# Substitutions in a minibinder against beta-galactosidase subunit beta

The target is beta-galactosidase subunit beta from Streptococcus.

Target sequence: MLYDVLENIRRYKGIHRHLDVAIDFLLTRDLRSLTDGKHVILEDKVVLFIQHNCLNKEDNALFEYHKRYADLHLLVEGNERVRYGLGYKQEAVSFDEASDIGFVTCERTYDLDLGNDCFCYFFPNEAHQPNGFNDDGDAVTKCLIKVLMED

Starting binder sequence: NFENLTSEEVQKIAKDFLEKAKEEAEKRGFDPKKIKAFRVNSGGPLYIFIHKGEVIGHLNIDNPDSSKLFKKIKDYKKWKKIFEKLLEELKNQ

Backbone model:
């Protein structure tokens, strides 16, 4: 997983060509100028979503993961708690291939503060729990980029 | 087609679905306060539905045909009746 200030995002070029496309887009665009919803950057390989989300205030032991796509999370406005999970204990349900999503419980969890100056990146098979309330309002404007990590 | 929904429309659909799910579940003997929905980030407006800590299914708002109820859950037949009814209503809007 990657967690850093957005100012440093250029350092992560070279990991995967589809991530490079996402980084180059972020370096050249004002996210506040993008409309709500889906924006196709590169076919089905790099897709950006502008979302206005209500944050979860209730505790939830379930972590999501993906097998094909990585998630790049950053905020346009607001503050969100994102959790990273290690040590998968149990798969709560069978993996859903159509939505590229599964759910697990984790032995170890780590809280990340995601404001509008930070980003996080979860590779395929990395357990994460976004949309957490972080004591600073329960609404956010979020940029989520799905990055296909296969060729 | 649900592909170009605004965030407001997504939230309204999710809220309405949850409220109707609680109503139908209460009729069948479930405590509506034990039914929760959480937004997940899977590349679209996807919500998971949880009852007493068990994931019962998910709603994909921009592609309702991909929404599903998990078959190994407790009280599957009761949840199936609720979800099939509400998904049909959603698709016919």
């Amino acid at each position: 997983m990657l967690y850093d200030v957005l100012e440093n995002i250029r350092r992560y070029k070279g990991i995967h060509r589809h991530l490079d496309v996402a980084i180059d887009f972020l370096l050249t665009r004002d996210l506040r100028s993008l409309t709500d919803g889906k924006h196709v950057i590169l076919e089905d390989k790099v897709v950006l979503f502008i979302q206005h989300n209500c944050l979860n205030k209730e505790d939830n032991a379930l972590f999501e993961y993906h097998k094909r796509y990585a998630d790049l999370h950053l905020l346009v406005e607001g503050n969100e708690r994102v959790r990273y999970g290690l040590g998968y204990k149990q798969e709560a349900v069978s993996f859903d291939e159509a939505s590229d999503i599964g759910f697990v419980t984790c032995e170890r969890t780590y809280d990340l503060d995601l404001g509008n100056d930070c980003f996080c990146y979860f590779f395929p098979n990395e357990a994460h729990q976004p949309n957490g309330f972080n004591d600073d309002g329960d609404a956010v404007t979020k940029c989520l980029i799905k990055v296909l990590m296969e060729d | 087609n649900f592909e170009n929904l605004t965030s407001e429309e997504v939230q309204k659909i999710a809220k309405d679905f949850l409220e109707k799910a609680k109503e139908e579940a209460e009729k069948r003997g479930f405590d509506p306060k034990k039914i929760k929905a959480f937004r997940v980030n899977s590349g679209g407006p996807l919500y998971i539905f949880i009852h007493k800590g068990e994931v019962i299914g998910h709603l994909n708002i921009d592609n309702p045909d991909s929404s599903k109820l998990f078959k190994k859950i407790k009280d599957y037949k009761k949840w199936k009746k609720i979800f099939e009814k509400l998904l049909e209503e959603l698709k016919n809007q």

Nothing here is measured: all structures and effects on binding are computed predictions.

## Variant 1

Problem: Binder loop residue G43 grazes target F49, L144 and K146, and binder strand residue H58 hydrogen-bonds to target D96. If G43F and H58Y are made, does binding suffer?

Solution: No, predicted binding improves, and both are kept. F43 rests against target F49, Y69 and K146, while Y58 retains the hydrogen bond. The phenyl ring plausibly fills a vacant space, though the two effects are not separated.

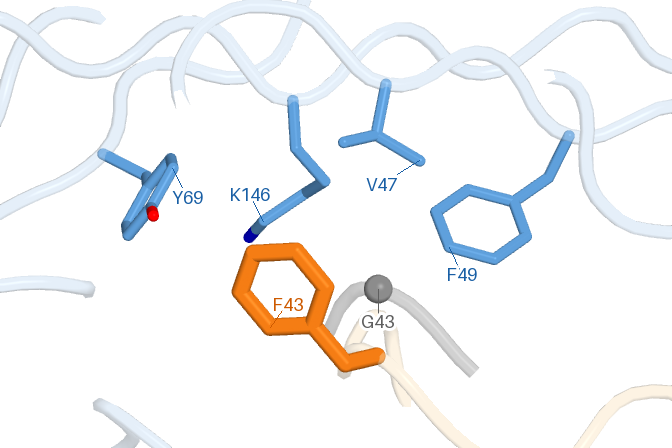
G43F, with the old residue gray, the new one orange, and target V47, F49, Y69 and K146 blue. Here and below, any dashes link polar atoms that lie close in one sampled model; a bond that most other predictions lack is treated as absent in the text.

## Variant 2

Problem: Binder F43 now lies against target F49, Y69 and K146. What consequence does F43R have?

Solution: Predicted binding weakens, so F43 stays. Arginine reaches target F49 and K146 but loses Y69. Its positive charge probably suits this aromatic, lysine-flanked patch poorly.

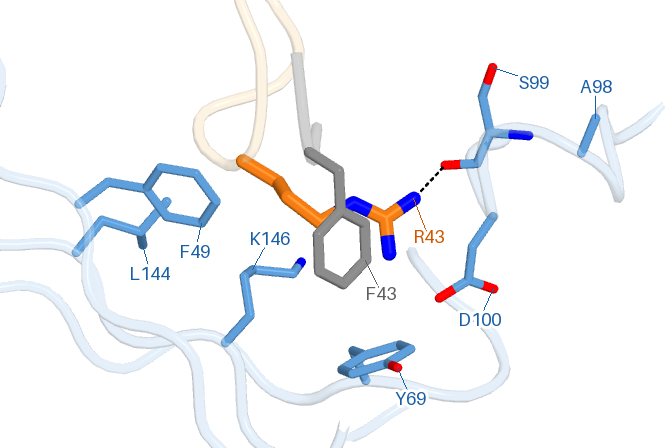
F43R near target F49, Y69 and K146.

## Variant 3

Problem: Binder strand residue V55 touches target L62, while loop residue K72 has no lasting contact. Will V55P with K72N let the binder engage more strongly?

Solution: Yes, binding is predicted to strengthen, and both carry forward. P55 meets target L62 and V93. Its nonpolar packing may help, but neither substitution is tried alone.

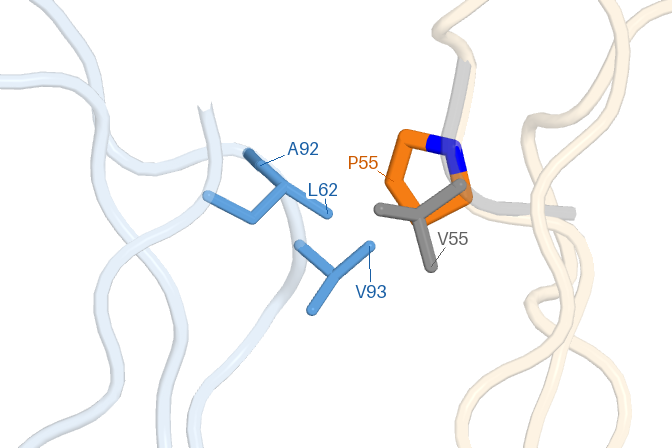
V55P beside target L62, A92 and V93.

## Variant 4

Problem: Binder loop residue N41 hydrogen-bonds to target E64 and touches L144; binder F43 meets target F49, Y69 and K146. Would binding suffer with N41K and F43W?

Solution: Yes, severely in the prediction, and both are dropped. No reliable pose emerges, so crowding by the larger side chains is only a guess.

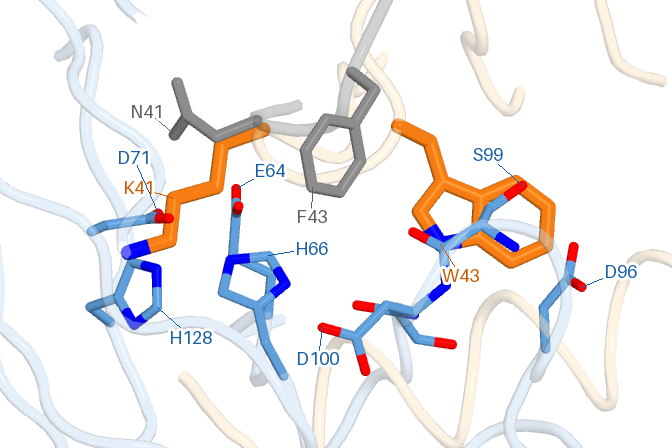
N41K and F43W overlaid on the earlier pose, near target E64, H66, D96 and I101.

## Variant 5

Problem: Binder strand residue I50 leans on target L62. What does I50N do to binding?

Solution: Predicted binding becomes much weaker, so I50 stays. The binder cannot be placed with confidence, but a polar amide is probably a poor partner for leucine.

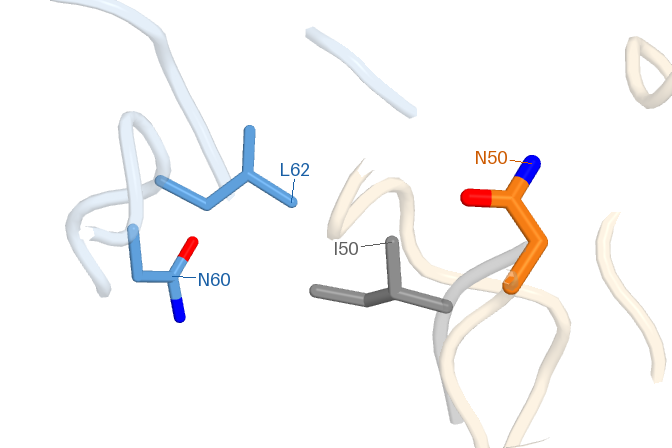
I50N beside target N60 and L62.

## Variant 6

Problem: Binder F43 contacts target F49, Y69 and K146, and binder strand residue I48 contacts target F103. Will F43I with I48F strengthen engagement?

Solution: No, expected binding is far weaker, and neither is kept. Without a dependable pose, contacts cannot say which is responsible.

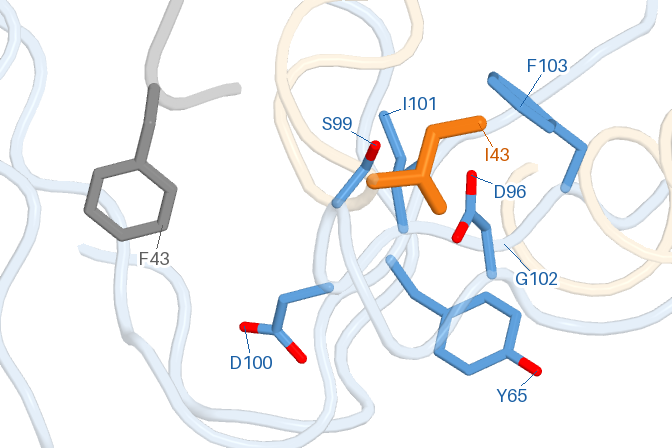
F43I overlaid on the earlier pose, near target S99, D100, I101 and F103.

## Variant 7

Problem: Binder loop residue K68 only brushes target D96. If K68R is made, does binding suffer?

Solution: No, predicted binding holds about steady, and K68 stays. Arginine also just skims target D96, so the swap likely preserves a marginal interaction.

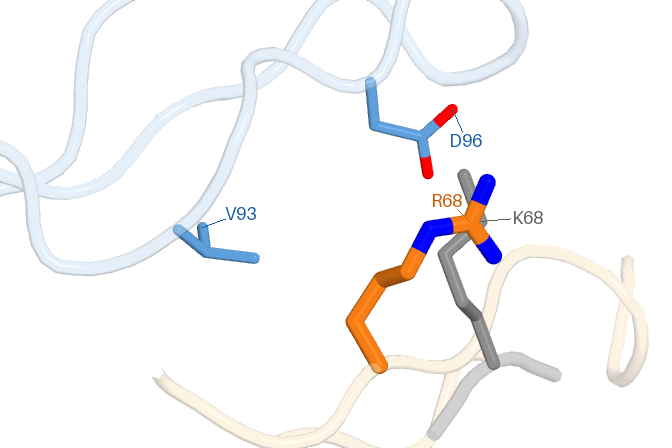
K68R near target V93 and D96.

## Variant 8

Problem: Binder F43 sits on target F49, Y69 and K146, and binder I50 on target L62. What follows from F43I with I50R?

Solution: Modelled binding falls sharply, and both are discarded. In a shifted pose, I43 touches target Y69, S99 and D100, while R50 forms a salt bridge with target E58 and hydrogen-bonds to the D59 backbone. These gains apparently cannot replace the original packing.

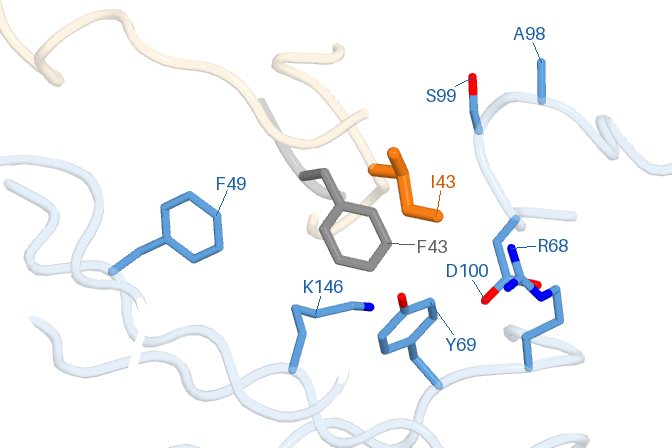
F43I among target F49, Y69, S99 and D100.

## Variant 9

Problem: Binder loop residue V40 nestles against target I101 and F103. Will V40N make the binder hold more strongly?

Solution: No, far less strongly by prediction, so V40 stays. N40 hydrogen-bonds to target E64 instead, which seems a poor trade for covering two hydrophobic side chains.

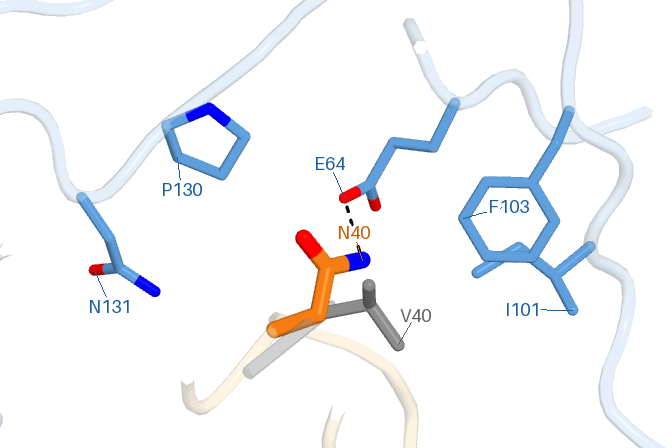
V40N near target E64, I101 and F103.

## Variant 10

Problem: Binder loop residue S42 hydrogen-bonds to the backbone of target S99. Would S42K harm binding?

Solution: Yes, predicted binding suffers greatly, and S42 stays. The pose is uncertain; lysine may be too long for the space serine occupies.

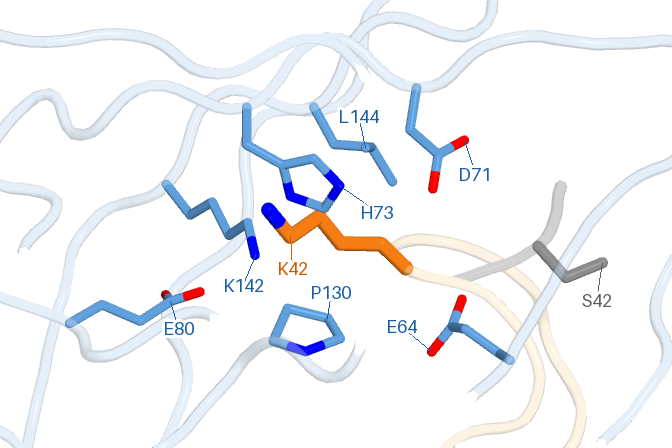
S42K overlaid on the earlier pose, near target E64, D71, H73 and L144.

## Variant 11

Problem: Binder loop residue T6 grazes target D36, and binder V40 touches target I101 and F103. What consequence do T6G and V40N have?

Solution: Computed binding is much weaker, and neither is kept. The pose moves, G6 has no stable contact, and N40 again bonds to target E64. Given variant 9, V40N could account for the loss.

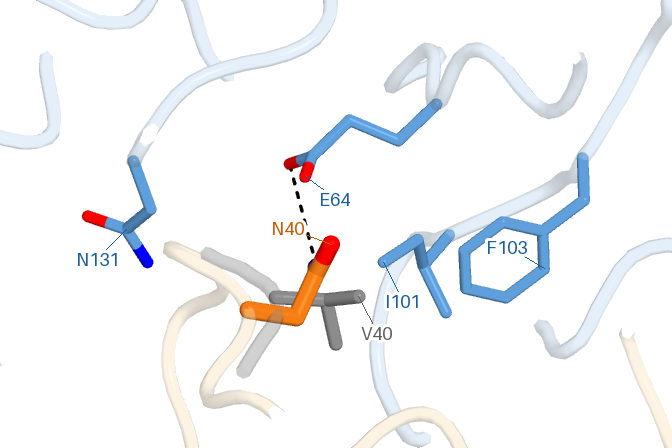
V40N with target E64, I101, F103 and N131.

## Variant 12

Problem: Binder strand residue F38 spans target N56, E58 and N60. Will F38I tighten binding?

Solution: No, predicted binding is weaker, so F38 stays. I38 keeps target N56 and N60, but the pose shifts and target E58 loses both this contact and its salt bridge to binder K36. A broad ring may cover this target loop better.

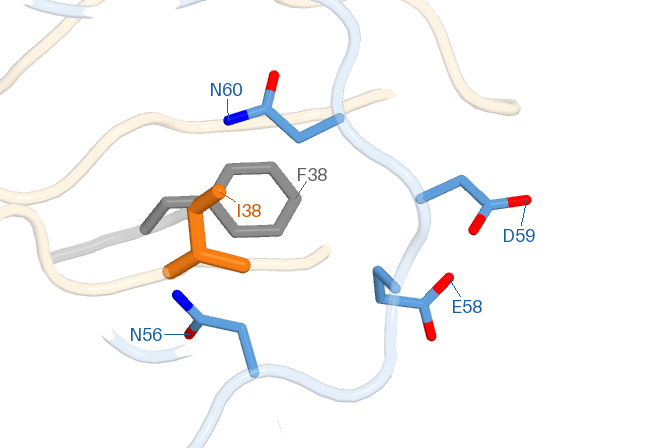
F38I beside target N56, E58 and N60.

## Variant 13

Problem: Binder N41 hydrogen-bonds to target E64 and lies against E64 and L144. If N41S is made, does binding suffer?

Solution: No, predicted binding improves, giving a new best design so far. In an adjusted pose, S41 keeps both partners and adds backbone hydrogen bonds to target H66 and K146. The smaller side chain probably lets the loop settle closer.

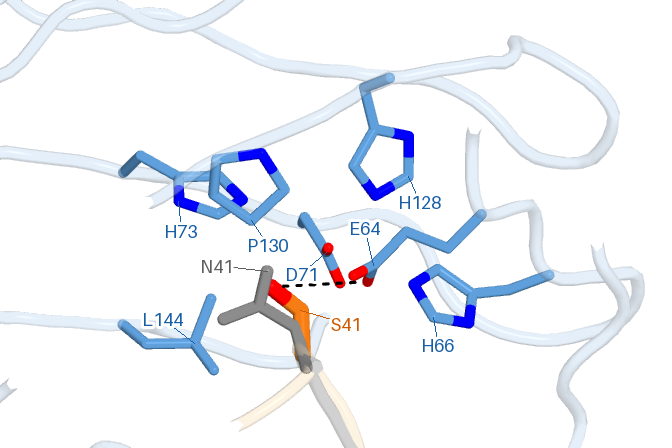
N41S among target E64, H66 and L144.

## Variant 14

Problem: Binder loop residue F70 covers target L62, A92, V93 and F103. How does F70I affect binding?

Solution: Binding is predicted to weaken, so F70 stays. I70 reaches only target V93, suggesting that this hydrophobic patch needs the ring's breadth.

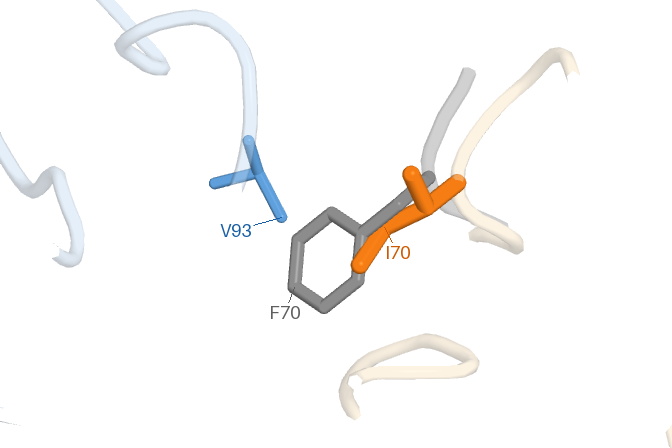
F70I beside target V93, with the old binder overlaid on the new pose.

## Variant 15

Problem: With S41 in place, binder F43 touches target V47, F49, Y69 and K146. Will F43R now strengthen engagement?

Solution: No, expected binding is far weaker than for the best design so far, which stands. No trustworthy pose results, but the direction agrees with variant 2.

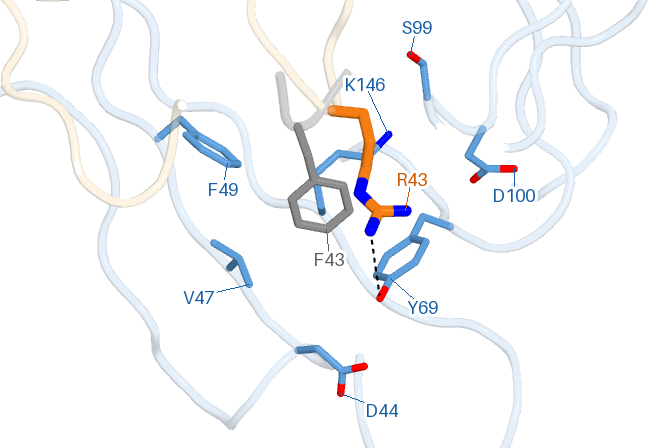
F43R near target V47, F49, Y69 and K146.

## Variant 16

Problem: In the binder's loops, G53 skims target E58, D59 and N60, while K71 touches target A92 and V93 and shares a backbone hydrogen bond with A92. Would binding suffer with G53R and K71F?

Solution: Yes, predicted binding drops steeply, and neither is kept. The contacts are unchanged and do not explain the loss.

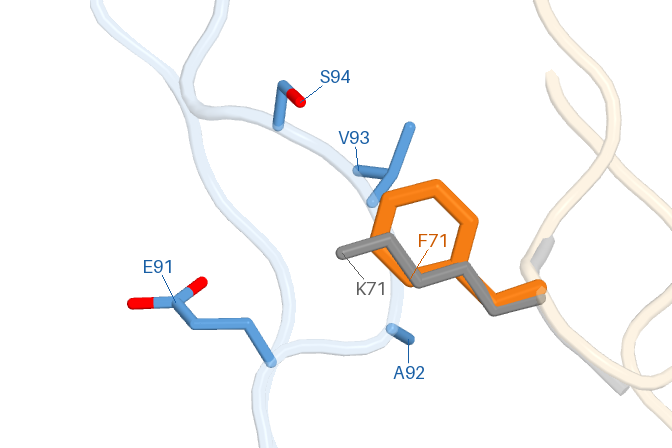
K71F beside target E91, A92, V93 and S94.

## Variant 17

Problem: Binder helix residue S7 hydrogen-bonds to target D36 and H52 and touches Q51; binder P55 meets target L62. What consequence do S7L and P55H have?

Solution: Modelled binding becomes much weaker, and both are dropped. L7 touches target D36 and H52 without hydrogen bonds, while H55 keeps target L62 and bonds to N60. Losing serine's bonds may matter, but either substitution could be responsible.

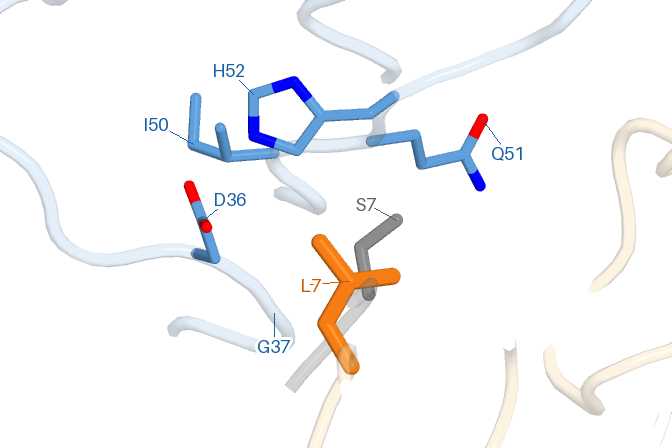
S7L near target D36, Q51 and H52.

## What the target wants

Variant 13 is the best overall. It carries N41S, G43F, V55P, H58Y and K72N, and is predicted to bind far better than the start.

Final binder sequence: NFENLTSEEVQKIAKDFLEKAKEEAEKRGFDPKKIKAFRVSSFGPLYIFIHKGEPIGYLNIDNPDSSKLFKNIKDYKKWKKIFEKLLEELKNQ

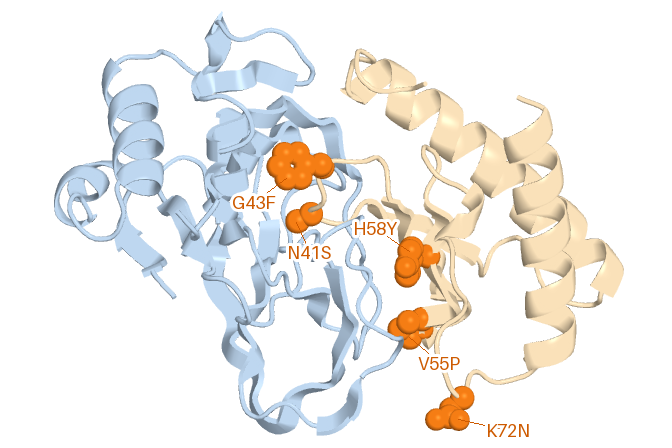
The final complex, with the target pale blue, the binder pale orange, and side chains that differ from the start as orange spheres.

The predictions favor a closely fitted binder loop at positions 40 to 43: nonpolar V40 against target I101 and F103, small polar S41 beside target E64, serine over lysine at 42, and F43 against target V47, F49, Y69 and K146.

Around that loop, they favor aromatic rings at binder 38, by target C54 to N56, and at binder 70, on target L62, A92, V93 and F103, along with a nonpolar side chain at binder 50. Binder S7 and Y58 supply hydrogen bonds and P55 adds packing, though their individual worth is untested.

In the binder, the predictions argue against asparagine at 40 or 50, long positive side chains at 42 or 43, and replacing the rings at 38 or 70 with isoleucine. A new hydrogen bond or salt bridge is not expected to pay for lost hydrophobic packing here.